The starting design is an antibody Fv modelled against a DUF1353 domain-containing protein from Fusobacterium, with both its heavy chain (HC) and light chain (LC) touching the target.

Target sequence: MELNPLLTEPIGERKWILREEYRYEVNGYVITVPKGFQTDLASVPRVLWVFFPPFGKYTRAAIIHDYLYSELNDTGINRYWADKIFYHIMQELGVAGYKRASMYRAVRLFGEPAWKKKLKNEGYTEQAIVDHTEEALKYNKKIKEMLKL

Starting design: VH: DVQLQESGPSLVKPSQTLSLTCSVTGDLSPNSAFSWIRKFPGNRLEYMGYVNYKGYTYYNPSLKSRISITRDTSKNQYYLDLNSVTTEDTATYYCANKKLYYWGQGTLVTVSA VL: DIVLTQSPATLSVTPGNSVSLSCRASQSVDIKLHWYQQKSHESPRLLIKYAFVRFSGIPSRFSGSGSGTDFTLSINSVETEDFGMYFCQQSQQFPPTFGGGTKLEIK

Binder residues are marked HC or LC and numbered sequentially along each chain. The HC loops lie against target Lys35 to Gln38, Glu71 to Asn73, and Glu122. The LC covers target Asp74 to Gly76, Tyr124, and the helical surface carrying Glu135, Tyr139 and Lys142. All structures here are predicted, and every verdict on binding is computed from them rather than measured.

HC Ser29, in CDR-H1, hydrogen-bonds to target Glu71. What does HC Ser29→Pro do to the starting design?

Result: Predicted affinity is far lower, and the variant cannot be placed reliably on the target. Proline removes the hydroxyl and restricts the backbone, but without a trustworthy pose the cause remains open.

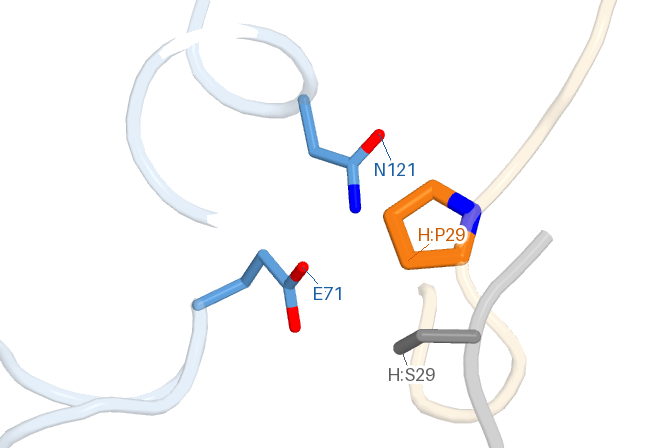
HC Ser29→Pro beside target Glu71 and Asn121, with the old side chain gray, the new one orange and target residues blue. These views use one predicted model apiece and draw its polar contacts as dashes; the description keeps to bonds found in a majority of the models.

In CDR-H3, HC Tyr101 rests against target Glu122. How does HC Tyr101→Arg fare?

Result: The calculation strongly disfavors it and finds no dependable binding arrangement. Although arginine could in principle pair with glutamate, the aromatic ring may matter more here than a complementary charge.

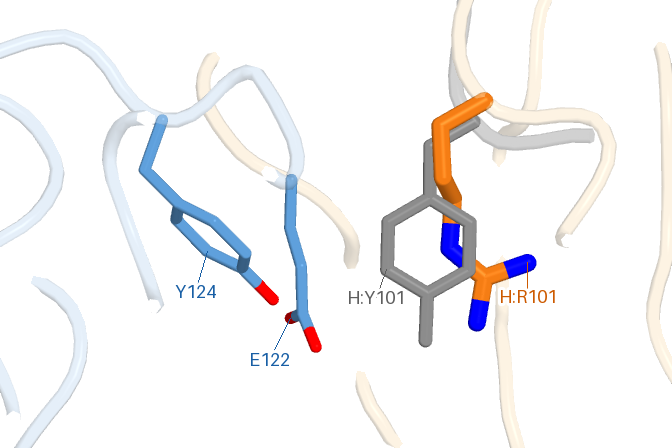
HC Tyr101→Arg with target Glu122 and Tyr124.

LC Ser91, in CDR-L3, makes no consistent contact with the target. What follows from LC Ser91→Arg?

Result: This variant is predicted to bind more tightly and becomes the current lead. The arginine forms a salt bridge with target Asp74, probably because it has the reach and charge that serine lacks. Elsewhere, HC Asn52 gains a hydrogen bond to the backbone of target Lys35, while LC Lys32 loses its bond to the backbone of target Asp74.

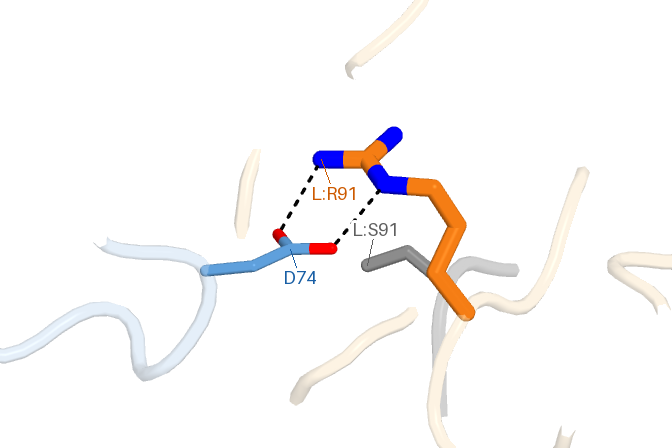
LC Ser91→Arg next to target Asp74.

HC Asn31, in CDR-H1, nestles against target Phe37, Gln38 and Leu72 and hydrogen-bonds to the Gln38 backbone. What is the effect of HC Asn31→Tyr?

Result: It comes out far behind in the prediction, with no credible pose. A bulky ring plausibly cannot fit where the small amide both packs and bonds to the target's main chain.

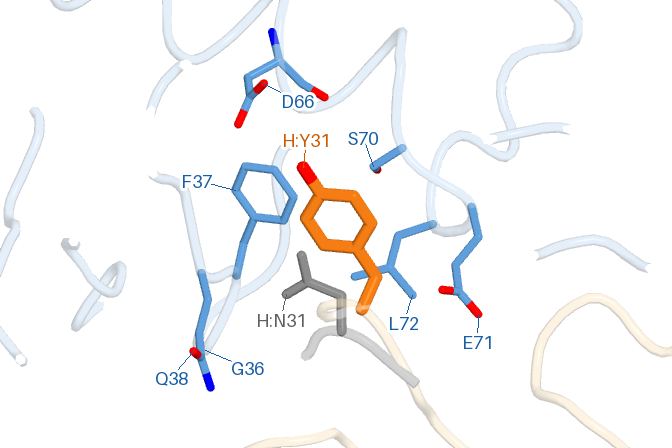
HC Asn31→Tyr laid onto the earlier design's pose, among target residues including Phe37, Gln38, Glu71 and Leu72.

HC Tyr101 still leans on target Glu122 in the current lead. How does HC Tyr101→Gly compare?

Result: The substitution is predicted to be deleterious. Glycine only grazes target Glu122, and HC Asn52 loses its hydrogen bond, although HC Tyr102 gains one to the backbone of target Lys120. Together with the arginine variant, this suggests that the tyrosine supplies useful packing or supports the loop's shape.

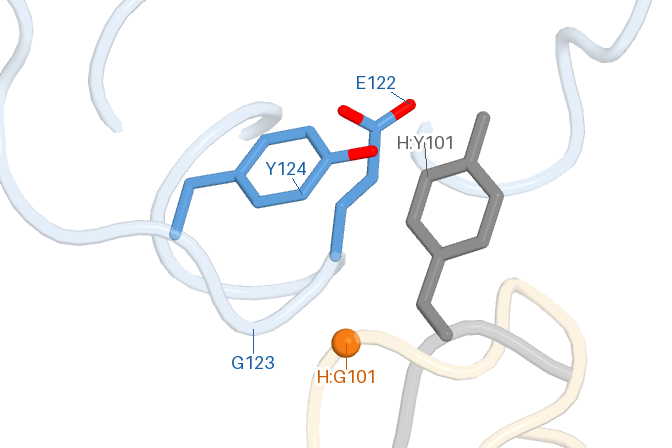
HC Tyr101→Gly with target Glu122, Gly123 and Tyr124.

HC Asn52, in CDR-H2, hydrogen-bonds to the backbone of target Lys35. What happens with HC Asn52→Leu?

Result: Predicted affinity is higher, and the leucine joins LC Arg91 in the current lead. It lies against target Gly36 and Leu72, while HC Ser32 gains a hydrogen bond to target Glu71. Nonpolar packing seems to suit this patch better than the polar bond it replaces, though the shifts nearby may contribute.

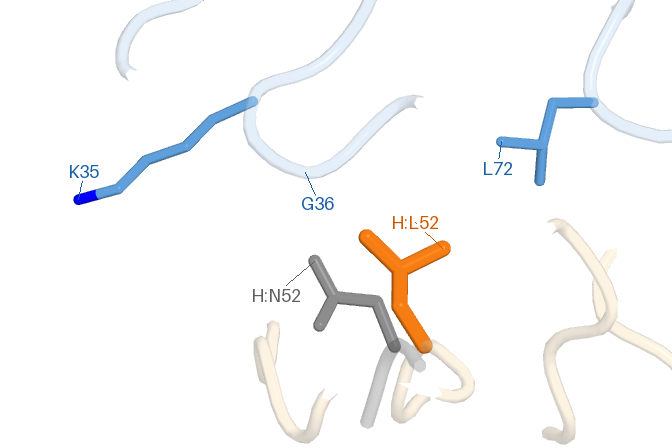
HC Asn52→Leu near target Lys35, Gly36 and Leu72.

LC Phe52, in CDR-L2, touches target Lys142. Where does LC Phe52→Trp leave the design?

Result: The change is predicted to be neutral and is not kept. The larger ring reaches target Tyr139 as well as Lys142, but HC Tyr102 loses contact with target Gly123. These differences may simply offset each other.

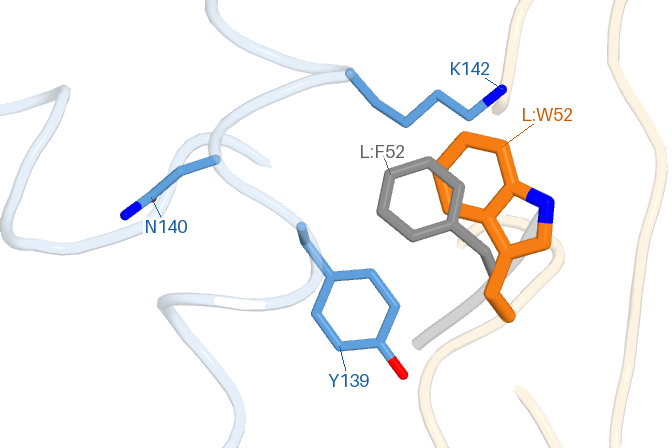
LC Phe52→Trp alongside target Tyr139, Asn140 and Lys142.

HC Lys98, in CDR-H3, lies against target Leu72. What does the calculation make of HC Lys98→Arg?

Result: It is neither favored nor disfavored, so the current lead stands. Arginine keeps that contact and adds a salt bridge to target Asp74. Since LC Arg91 already pairs with this carboxylate, another positive partner may add little.

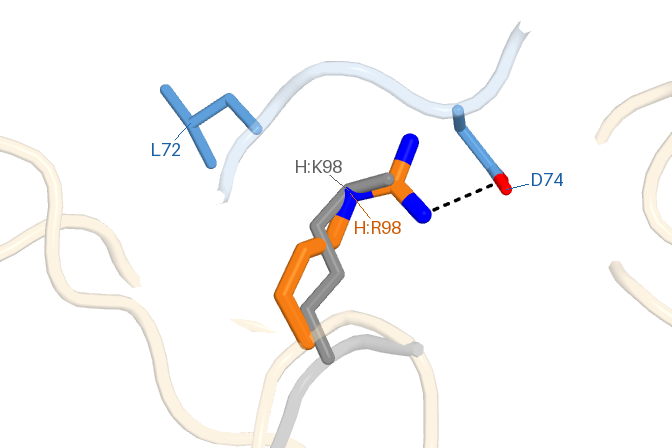
HC Lys98→Arg with target Leu72 and Asp74.

HC Lys99 hydrogen-bonds to the backbone of target Glu71 and Asn73, touches Asp74, and forms a salt bridge with Glu122, close to the like charge of target Lys118. How does HC Lys99→Thr turn out?

Result: Predicted affinity is about the same, and the lysine stays. Of those interactions, threonine retains only the packing against target Asp74. Perhaps the lysine's polar bonds are largely cancelled by the nearby repulsion and the cost of shedding water.

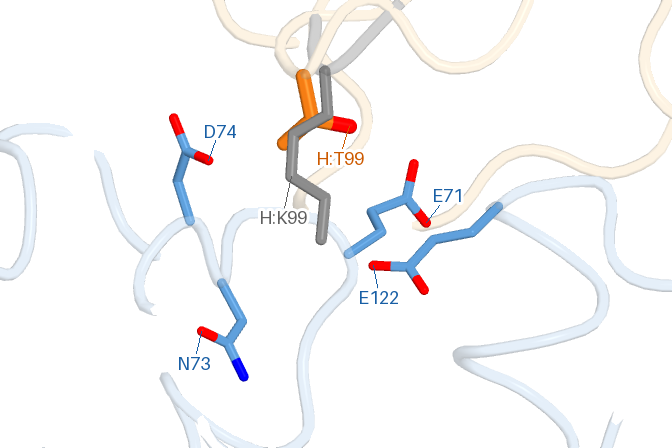
HC Lys99→Thr among target Glu71, Asn73, Asp74 and Glu122.

HC Ser32, in CDR-H1, hydrogen-bonds to target Glu71. What comes of HC Ser32→Gly?

Result: The variant is predicted to bind more weakly. Glycine makes no lasting target contact, and HC Leu52 slips off target Gly36. The missing hydroxyl, a more flexible loop, or both could be responsible.

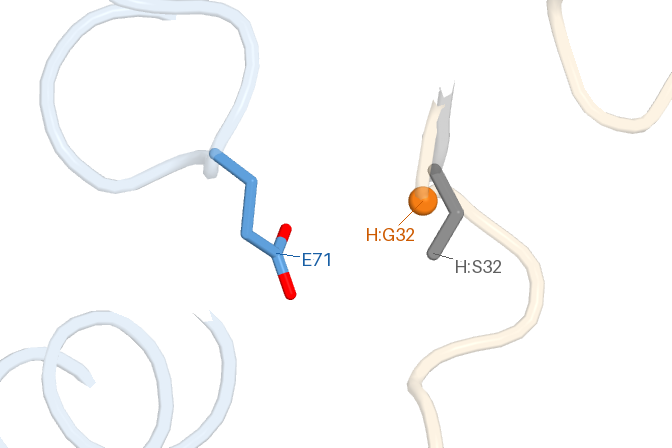
HC Ser32→Gly beside target Glu71.

HC Tyr56, in CDR-H2, touches target Ile17, Lys35 and Gly36, and HC Lys98 touches target Leu72. In CDR-L2, LC Val53 has no regular partner, while LC Phe55 meets target Tyr124. What is the outcome of HC Tyr56→Asp + HC Lys98→Tyr + LC Val53→Leu + LC Phe55→Tyr?

Result: The combination comes out ahead in the prediction, and all four substitutions enter the current lead. HC Tyr98 spans target Leu72 and Asp74, and LC Leu53 reaches target Tyr139. LC Tyr55 stays against target Tyr124 and adds a hydrogen bond to the Glu122 backbone, whereas HC Asp56 only brushes target Lys35 and Gly36.

LC Lys32, LC Tyr50 and LC Ser56 also gain hydrogen bonds to the target backbone, at Asp74, Gly76 and Thr125 respectively. Broader packing and these bonds probably outweigh the lost CDR-H2 contacts, but no substitution can be credited individually.

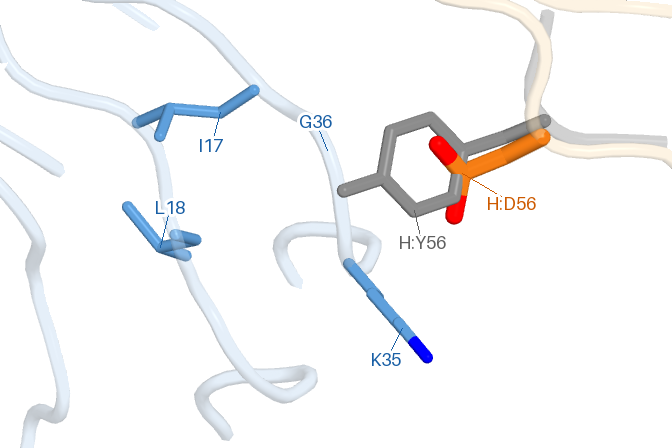
HC Tyr56→Asp with target Ile17, Leu18, Lys35 and Gly36.

HC Ser29 still hydrogen-bonds to target Glu71. What does HC Ser29→Pro do in the current lead?

Result: Here it is predicted to be neutral, and it is not adopted. Proline sits against target Glu71 and Asn121, while HC Ser32 and HC Tyr102 lose their respective hydrogen bonds to those residues. The same substitution is strongly disfavored in the starting design, so the intervening changes may make the interface more tolerant.

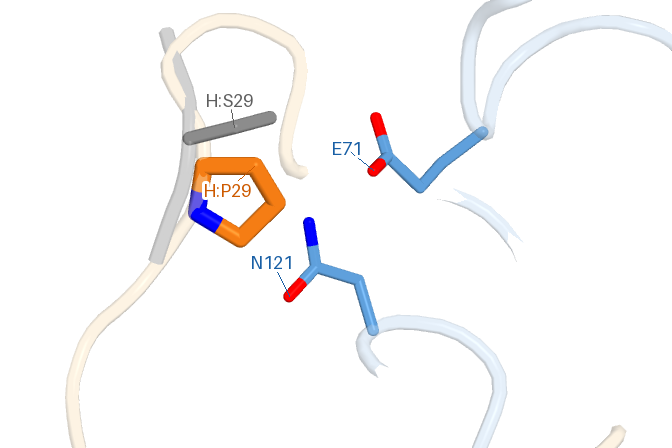
HC Ser29→Pro near target Glu71 and Asn121.

HC Lys99 now engages target Asn73, Asp74 and Glu122, and LC Lys32 bonds to the backbone of target Asp74 and touches Thr75. LC Tyr50 contacts target Thr75, Gly76 and Tyr139, bonding to the Gly76 backbone, and LC Phe52 meets target Tyr139 and Lys142. How does HC Lys99→Phe + LC Lys32→Asn + LC Tyr50→Phe + LC Phe52→Trp fare?

Result: This set is disfavored by the calculation and is dropped. HC Phe99 touches only target Asp74, and LC Asn32 keeps the backbone bond but leaves target Thr75. LC Phe50 lies along target Asp74 to Gly76 without the hydrogen bond or the Tyr139 contact, while LC Trp52 keeps the same partners as phenylalanine.

Lost polar interactions are a plausible cause. The tryptophan alone is neutral in an earlier background, which points tentatively to the other substitutions without separating them.

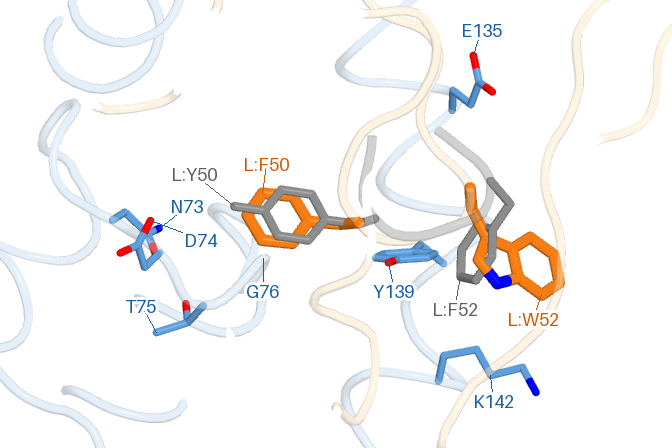
LC Tyr50→Phe + LC Phe52→Trp with target Asn73 to Gly76, Glu135, Tyr139 and Lys142.

With HC Ser29 hydrogen-bonded to target Glu71, what is the effect of HC Ser29→Asn?

Result: Predicted affinity is essentially unchanged, and serine remains. Asparagine also bonds to target Glu71, although HC Pro30 loses its backbone hydrogen bond to target Gln38. The amide appears to be an adequate stand-in for the hydroxyl.

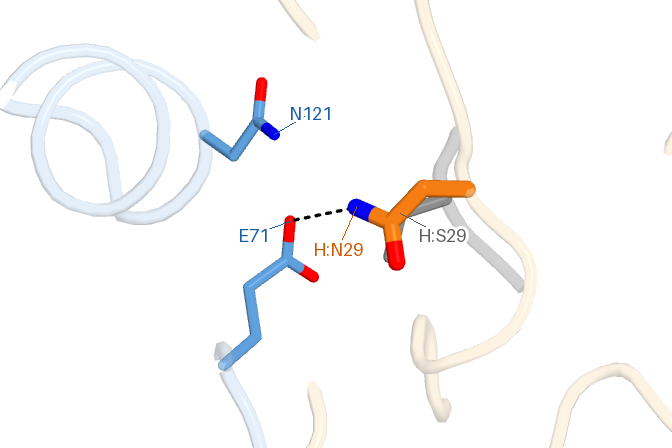
HC Ser29→Asn beside target Glu71 and Asn121.

The best design overall carries HC Asn52→Leu + HC Tyr56→Asp + HC Lys98→Tyr + LC Val53→Leu + LC Phe55→Tyr + LC Ser91→Arg. Its interface is modelled with confidence, and it is predicted to bind far more tightly than the starting design.

Final design: VH: DVQLQESGPSLVKPSQTLSLTCSVTGDLSPNSAFSWIRKFPGNRLEYMGYVLYKGDTYYNPSLKSRISITRDTSKNQYYLDLNSVTTEDTATYYCANYKLYYWGQGTLVTVSA VL: DIVLTQSPATLSVTPGNSVSLSCRASQSVDIKLHWYQQKSHESPRLLIKYAFLRYSGIPSRFSGSGSGTDFTLSINSVETEDFGMYFCQQRQQFPPTFGGGTKLEIK

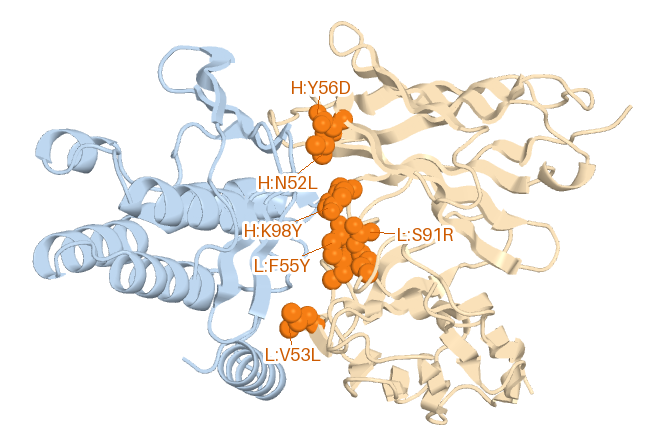
The whole final complex, with the target pale blue, the binder pale orange and side chains that differ from the start as orange spheres.

The predictions favor a binder that holds the target loop from Glu71 to Gly76 with both chains. The clearest preferences are a long, positive side chain at LC 91 for target Asp74 and a nonpolar one at HC 52 for target Gly36 and Leu72. They also favor keeping a compact amide at HC 31 for the target Gln38 backbone, serine at HC 32 for target Glu71, and tyrosine at HC 101 against target Glu122. Tyrosines at HC 98 and LC 55 and leucine at LC 53 extend the modelled interface, but are supported only as a group with HC Asp56.

The calculations argue against bulk at HC 31, glycine at HC 32, arginine or glycine at HC 101, and jointly stripping polar contacts around target Asn73 to Gly76. Proline at HC 29 is a risk that depends on the background. Arginine at HC 98 and tryptophan at LC 52 each add contact without raising predicted affinity, so a new interaction alone is no reason to keep a substitution.